Engineer: The site on this bacterial adenosylcobinamide kinase mixes greasy side chains with charged loops. How does a minibinder cover the former while accommodating the latter?

Target: MGKLIYLTGPVRSGKSRRAVELGREWGDGVVFVATWRPLAGDAEMAERVRRHRAERPADWRVLEAPHAVGDALAAMRPAPSGVVMDCLTLWLSDRMELSDDAIVADWEAELARFRASPWPMVIVGNEVGWSLVPEHPALRRFRDLAGTLGQRTAAAADEAWLYVAGCPVRLK

Starting binder: SAYDGIFLLLLYEIKGFPARDVADAFERLIARAKKKIAEGSEKAKQDLKDYQELYEGFKERYAEEIAAQ

A model of the two together, with the target as the first chain:
């Protein structure tokens, strides 16, 4: 079984750069999972998101907003040599119309597939509870779910790291 | 739903999109909700309320950055 690594922390913490560095150690067949979703009816924002995604290594294959990440990865030919998923937070944002229980169950199923996979994987998360002061009920729900998914991801991972100011702290 | 507004906030907060680009996207999202209401959508009424509340919070917090961009 390949190693599963979770990197979390605030924005501009260096965690995404570290995820790319890890991926470069995994050979020529790395797959990047980009978890943004299209915002229907906003071609201008869709273009800006597409341009932002071009800031990843050009030689990596990309899966964009796959419905079922584990299934999409398992179907890839050639098989991944490693996987970088950036990020869990945007994976969650696309699923907020589901119940809390369904979201957690869906993510647990994905984690089980990742743990069963032969290739190494890094998942990037965000500590949104540190940077958001939610006045709106939907923001509070999002914060709480993000925290729950972060806990489940760290529990499933072989390694978990907090990045702050470019400095890693080993969490497990 | 309200979660389209949260997605825009996440583009700002975790992907570092310029505050003006996010503000412009909120304006477009609100305009689309208003159009859906005019076309008879009851769901879009709650969506509009949520978008406006999220956008007002964003503007209040980041007004200076929006104006600078």
């Amino acid at each position: 079984m390949g190693k599963l690594i979770y990197l979390t922390g605030p924005v501009r913490s260096g965690k995404s750069r570290r995820a790319v560095e890890l991926g470069r150690e995994w050979g020529d067949g790395v797959v990047f999972v980009a978890t943004w979703r299209p915002l229907a009816g906003d071609a201008e924002m869709a273009e800006r998101v597409r341009r932002h995604r071009a800031e990843r290594p050009a030689d990596w294959r990309v899966l964009e907003a796959p419905h079922a990440v584990g299934d999409a990865l398992a179907a890839m030919r050639p098989a991944p040599s490693g996987v970088v998923m950036d990020c869990l937070t945007l994976w969650l944002s696309d699923r907020m119309e589901l119940s809390d229980d369904a979201i957690v169950a869906d993510w647990e199923a994905e984690l089980a597939r990742f743990r069963a996979s032969p290739w190494p994987m890094v998942i990037v998360g965000n500590e949104v509870g540190w940077s958001l002061v939610p006045e709106h009920p939907a923001l509070r729900r999002f914060r709480d779910l993000a925290g729950t998914l972060g806990q489940r991801t760290a529990a499933a991972a072989d390694e978990a790291w907090l990045y702050v100011a470019g400095c890693p702290v080993r969490l497990k | 739903s309200a979660y389209d507004g949260i997605f825009l906030l996440l583009l700002y907060e975790i992907k570092g999109f310029p505050a003006r680009d996010v503000a412009d996207a909120f304006e477009r999202l609100i305009a689309r909700a208003k159009k859906k209401i005019a076309e008879g959508s009851e769901k879009a009424k709650q969506d509009l309320k949520d978008y406006q509340e999220l956008y007002e919070g964003f503007k209040e917090r980041y007004a200076e950055e929006i104006a600078a961009q």

Analyst: It lays its first helix along the hydrophobic surface, with two more helices reaching the flanking loops. All structures and binding effects here are computed, not measured.

Engineer: What do F7M and L10V do in the binder's first helix?

Analyst: They are predicted to weaken binding. Methionine loses the ring's contacts with target W36 and L90, while valine keeps leucine's partners and adds target T89. Lost aromatic packing may matter, though either swap could be responsible.

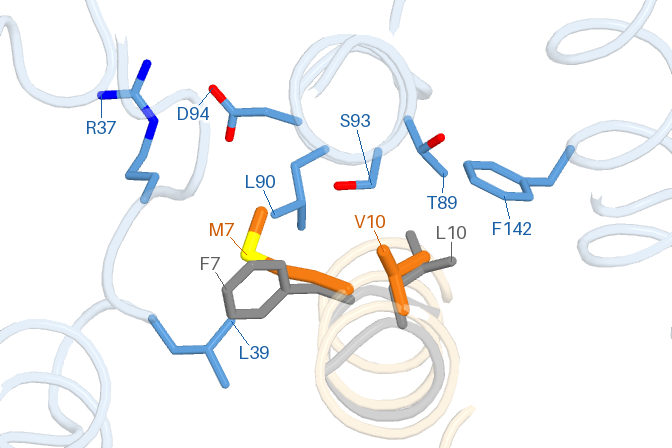
F7M and L10V near target R37, L39, L90 and F142, with old side chains gray, new ones orange and target residues blue. The close-ups each come from a single predicted structure, whose polar contacts are dashed; the text follows the consensus of the predictions, so the two can differ.

Engineer: And F7E with I14M?

Analyst: A large predicted loss. Glutamate hydrogen-bonds to target W36 but leaves R37 and L90, while methionine retains isoleucine's partners. A charge in these greasy surroundings is probably costly.

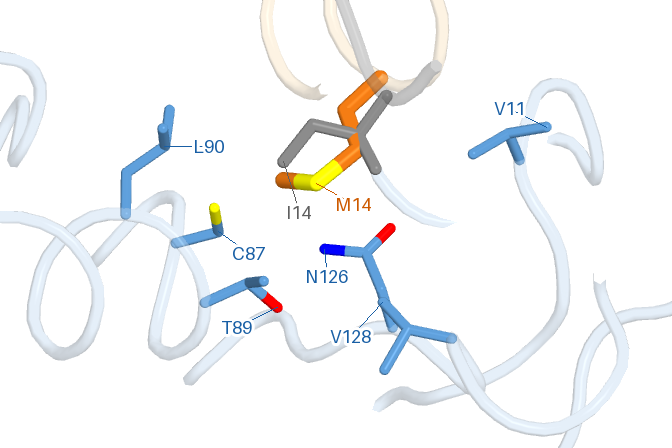
I14M beside target V11, T89, L90 and N126.

Engineer: What about S1P and F17L, in the binder's loops?

Analyst: That mutant is less likely to bind, by the model. Proline trades a hydrogen bond to target E97 for simple contact. Leucine still reaches target M45 and H52, but misses R48 and V49, which the broader ring covers.

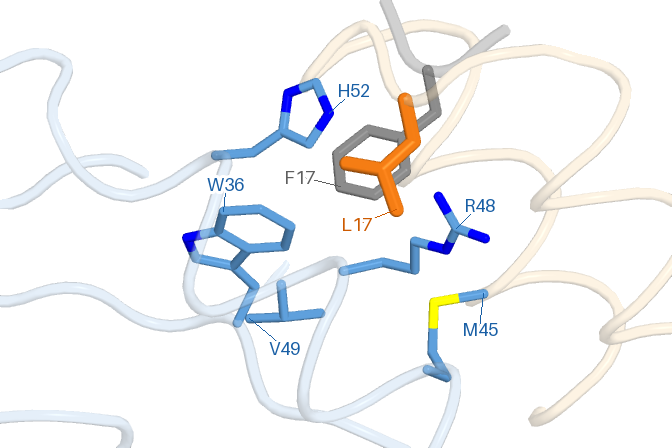
F17L facing target M45, R48, V49 and H52.

Engineer: How do R28E and R32H fare in the second helix?

Analyst: Predicted binding is about unchanged. Glutamate gives up salt bridges to target D42 and E44 and sits near E44's like charge, but pairs with target R48, perhaps compensating. Histidine shifts from target G41 to A40.

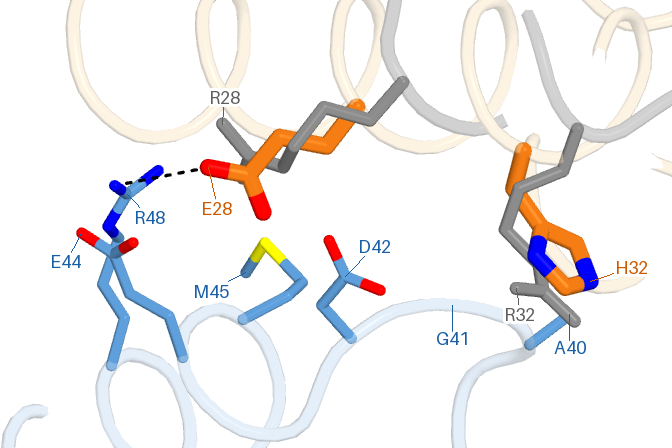
R28E and R32H near target A40, G41, D42, E44 and R48.

Engineer: And A25S with G57A?

Analyst: They are predicted to strengthen binding, and both enter the baseline. Where alanine only grazes the target, serine hydrogen-bonds to D42 and rests against M45. In the third helix, alanine reaches target P134, whereas glycine has no lasting contact. Alanine also generally stabilizes helices, so either swap could contribute.

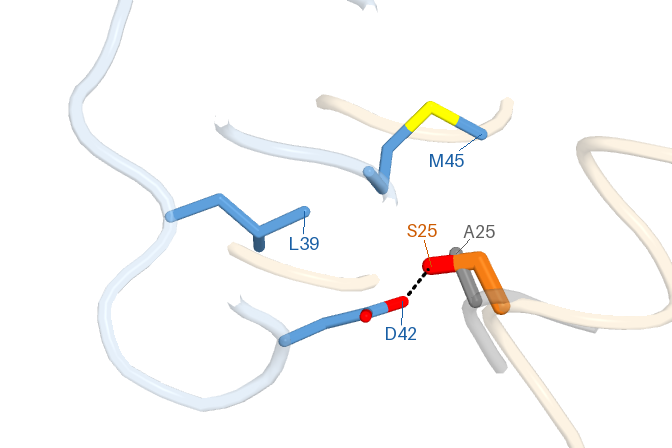
A25S beside target L39, D42 and M45.

Engineer: On that baseline, what do L10M and I14M give?

Analyst: A predicted loss. Both first-helix positions let go of target T89 and L90, and position 14 also leaves target V11. Branched side chains may fill this patch better than flexible methionine.

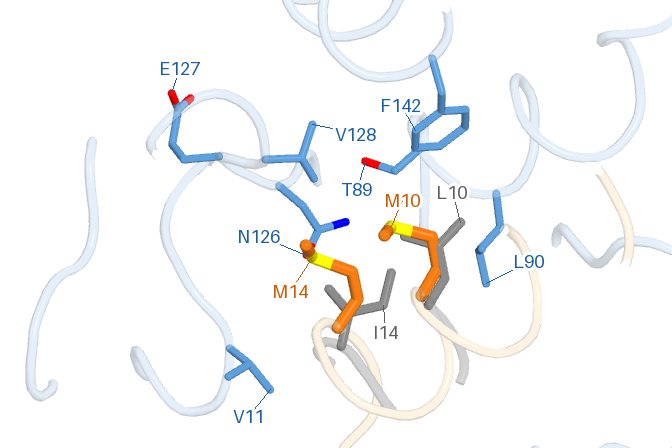
L10M and I14M near target V11, T89, L90, N126 and F142.

Engineer: What happens with D4E and R61F?

Analyst: The mutant is much less likely to bind, by the model. Phenylalanine settles against target V133, which arginine only brushes. Glutamate loses aspartate's salt bridge to target R37 despite having the same charge, suggesting that length matters there.

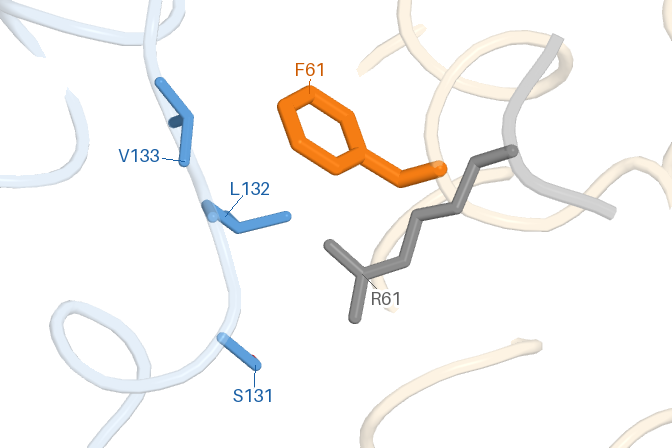
R61F beside target S131, L132 and V133.

Engineer: And Y3M with R28Y?

Analyst: These are predicted to weaken binding sharply. Methionine finds new neighbours but lacks the hydroxyl that bonds to target R141. Tyrosine at 28 hydrogen-bonds to target D42, yet forms no replacement salt bridge. The added packing apparently cannot repay those polar losses.

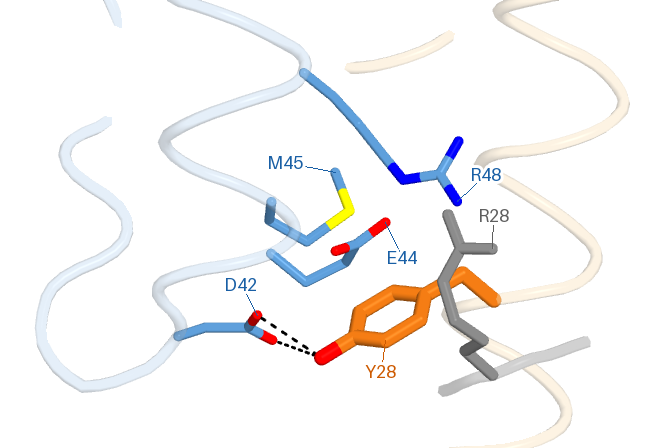
R28Y near target D42, E44, M45 and R48.

Engineer: How about D4Q and R28D?

Analyst: The predicted loss is large. Neutral glutamine forfeits the salt bridge to target R37. Aspartate pairs with target R48, as glutamate does, but lies close to both acidic target residues, D42 and E44. Either swap could explain the gap from the R28E mutant.

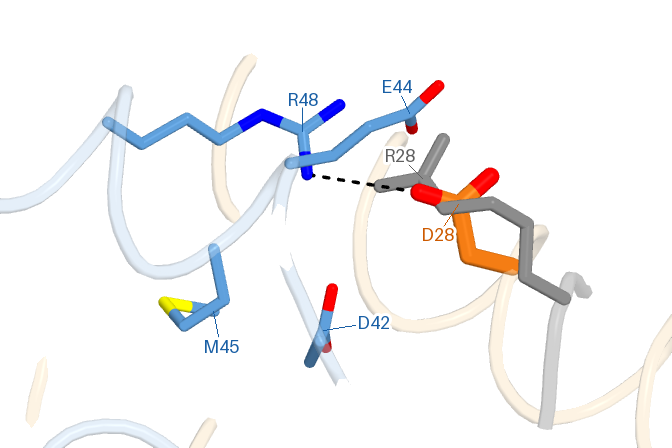
R28D among target D42, E44 and R48.

Engineer: What do L9A and D50F do?

Analyst: They make binding far less likely, by the model. Alanine leaves target L139 and touches W130. In the third helix, phenylalanine replaces a hydrogen bond to target H136 with packing on H136 and A138. Binder Y3 also loses target A138 and R141, so the ring may disturb its neighbours.

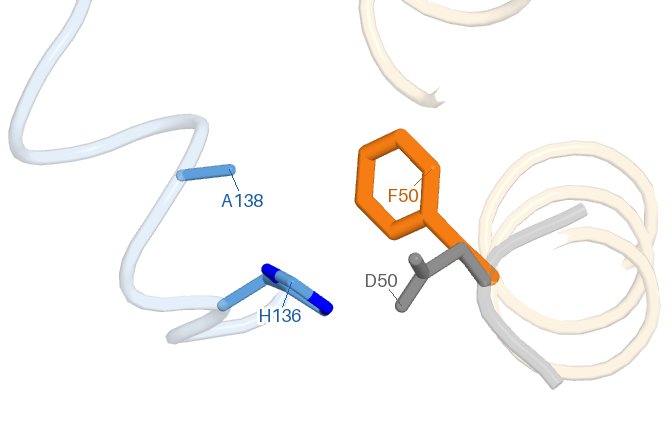
D50F beside target H136 and A138.

Engineer: And I6L with E53I?

Analyst: There is essentially no predicted change, so the baseline stays. Leucine keeps target L139 and F142, exchanging A138 for M96. Isoleucine still leans on target H136 without glutamate's hydrogen bond, which therefore looks dispensable.

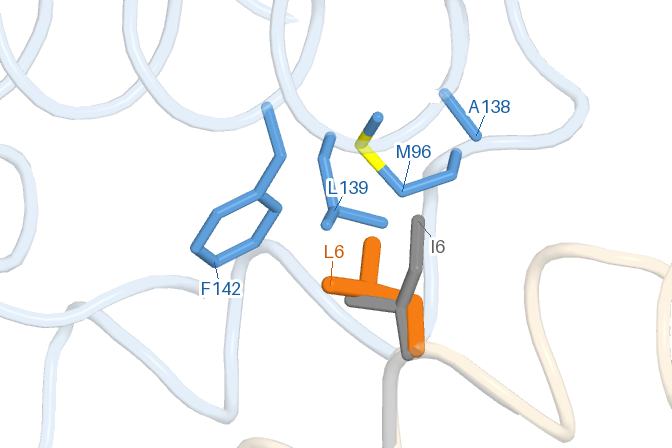
I6L near target M96, A138, L139 and F142.

Engineer: What comes of I14Q and S25H?

Analyst: A large predicted loss. Histidine preserves serine's contacts, though it is bulkier. Glutamine hydrogen-bonds to target N126 but abandons T89 and L90, plausibly a poor exchange on a largely nonpolar patch.

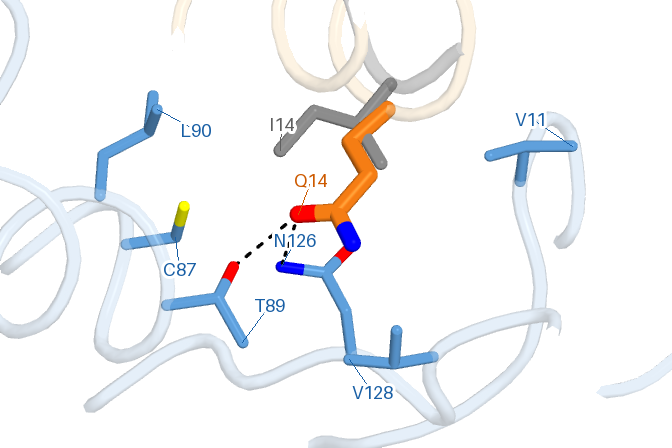
I14Q beside target V11, T89, L90 and N126.

Engineer: And F7K with S25A?

Analyst: Binding is predicted to weaken. Lysine gains a salt bridge to target D94 and a hydrogen bond to R37's backbone, but leaves V49 and L90. Alanine surrenders the hydrogen bond to target D42, and binder D4 loses its salt bridge, so several causes are possible.

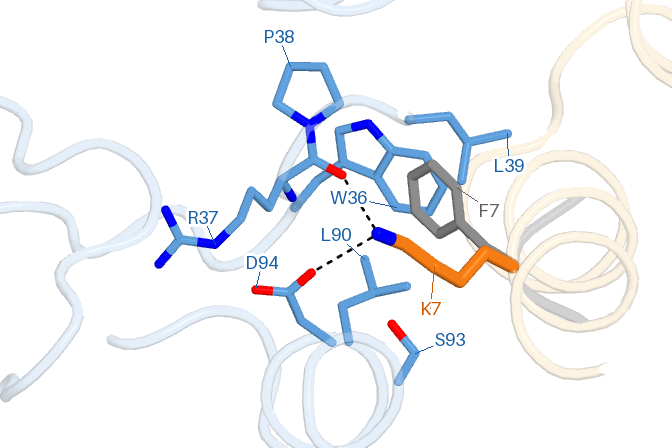
F7K near target W36, R37, L39, L90 and D94.

Engineer: How do Y3E and E53W compare with the baseline?

Analyst: The mutant is less likely to bind, by the model. Glutamate loses target A138 and R141 and approaches the like charge of E97. Tryptophan lies against target E135 and H136 without a hydrogen bond. Since losing that bond is tolerated with E53I, position 3 is the likelier cause.

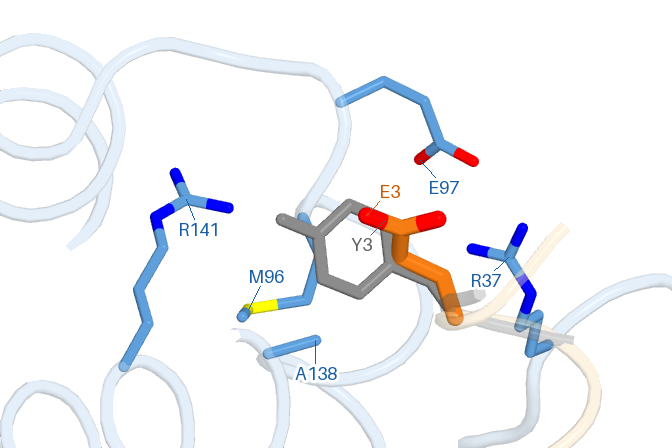
Y3E among target M96, E97, A138 and R141.

Engineer: What about L10Y and R32Y?

Analyst: They bring a steep predicted loss. Tyrosine at 32 keeps arginine's contact with target G41. At 10 it loses target F142, while binder I14 and K15 slip off target T89 and L90 respectively. The ring may fit this space poorly.

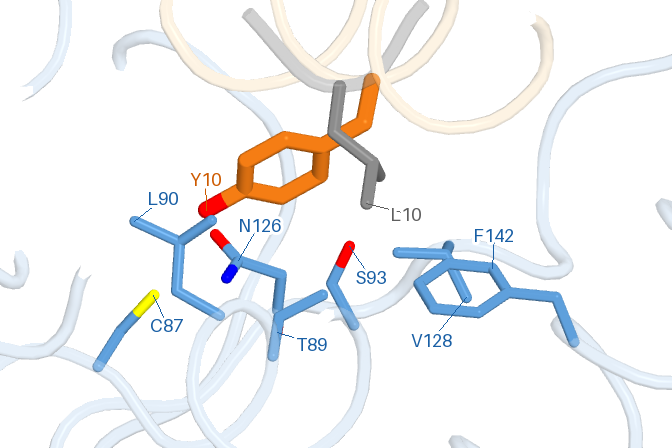
L10Y beside target T89, L90 and F142.

Engineer: And L10M with E13V?

Analyst: These are predicted to weaken binding greatly. Methionine again keeps only target F142, losing T89 and L90. Valine barely reaches target S131, which glutamate rests against, so the first helix may be less well seated.

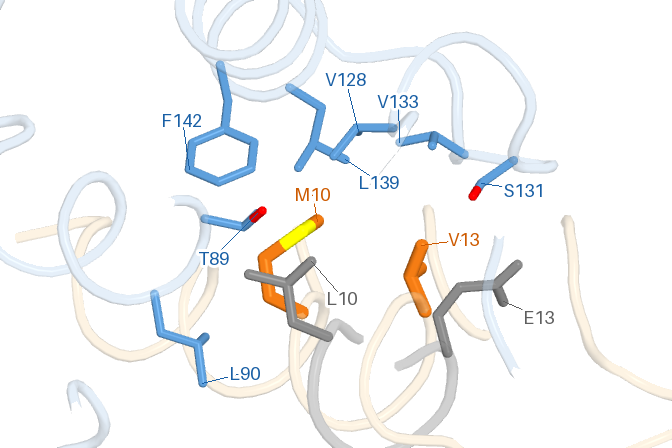
L10M and E13V near target T89, L90, S131 and F142.

Engineer: What do L54F and R61E do in the third helix?

Analyst: They give a predicted gain, and both join the baseline. Phenylalanine keeps target H136 but drops L139, while glutamate lies against target L132, which arginine only skims. These contacts don't clearly explain the gain, and neither swap can be credited alone.

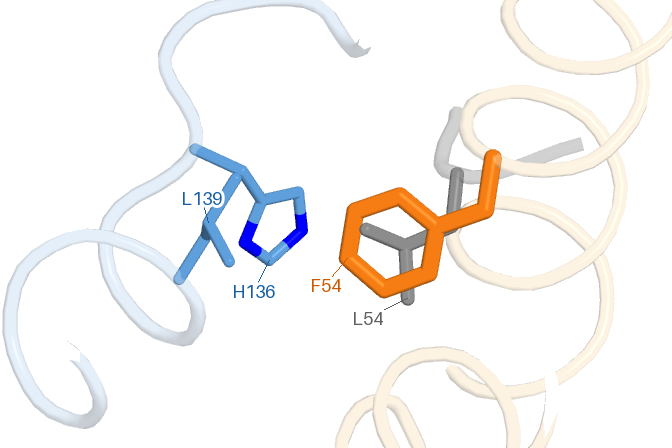
L54F beside target H136 and L139.

Engineer: Which design is best overall?

Analyst: The one carrying A25S, G57A, L54F and R61E. By the model, it is far more likely to bind than the start, and its interface is confidently predicted.

Final binder: SAYDGIFLLLLYEIKGFPARDVADSFERLIARAKKKIAEGSEKAKQDLKDYQEFYEAFKEEYAEEIAAQ

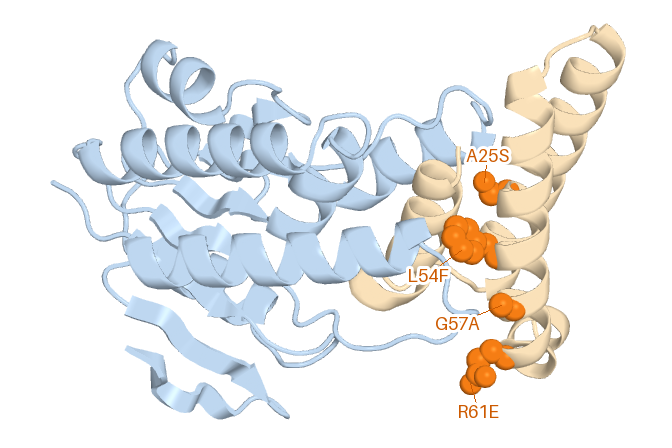
The final complex, with the target pale blue, the binder pale orange and side chains that differ from the start as orange spheres.

Engineer: So what does this target want from a binder?

Analyst: The predictions favor a hydrophobic core with polar anchors, though paired swaps make each position's role an inference. Binder F7 and F17 supply rings against the target's W36 to H52 stretch. L10 and I14 supply branched side chains over target T89 and L90, while position 6 accepts isoleucine or leucine against target L139 and F142.

Around that core, they favor binder Y3 bonding to target R141, D4 pairing with target R37, and D50 bonding to target H136. Small S25 and A57 reach target D42 and P134, and F54 with E61 is favored along the target's L132 to H136 loop. Binder positions 28, 32 and 53 tolerate some changes.

They disfavor charge at binder position 7, methionine or tyrosine at 10, glutamine at 14, and replacing D4, even with glutamate. A new polar contact does not appear to make up for lost core packing.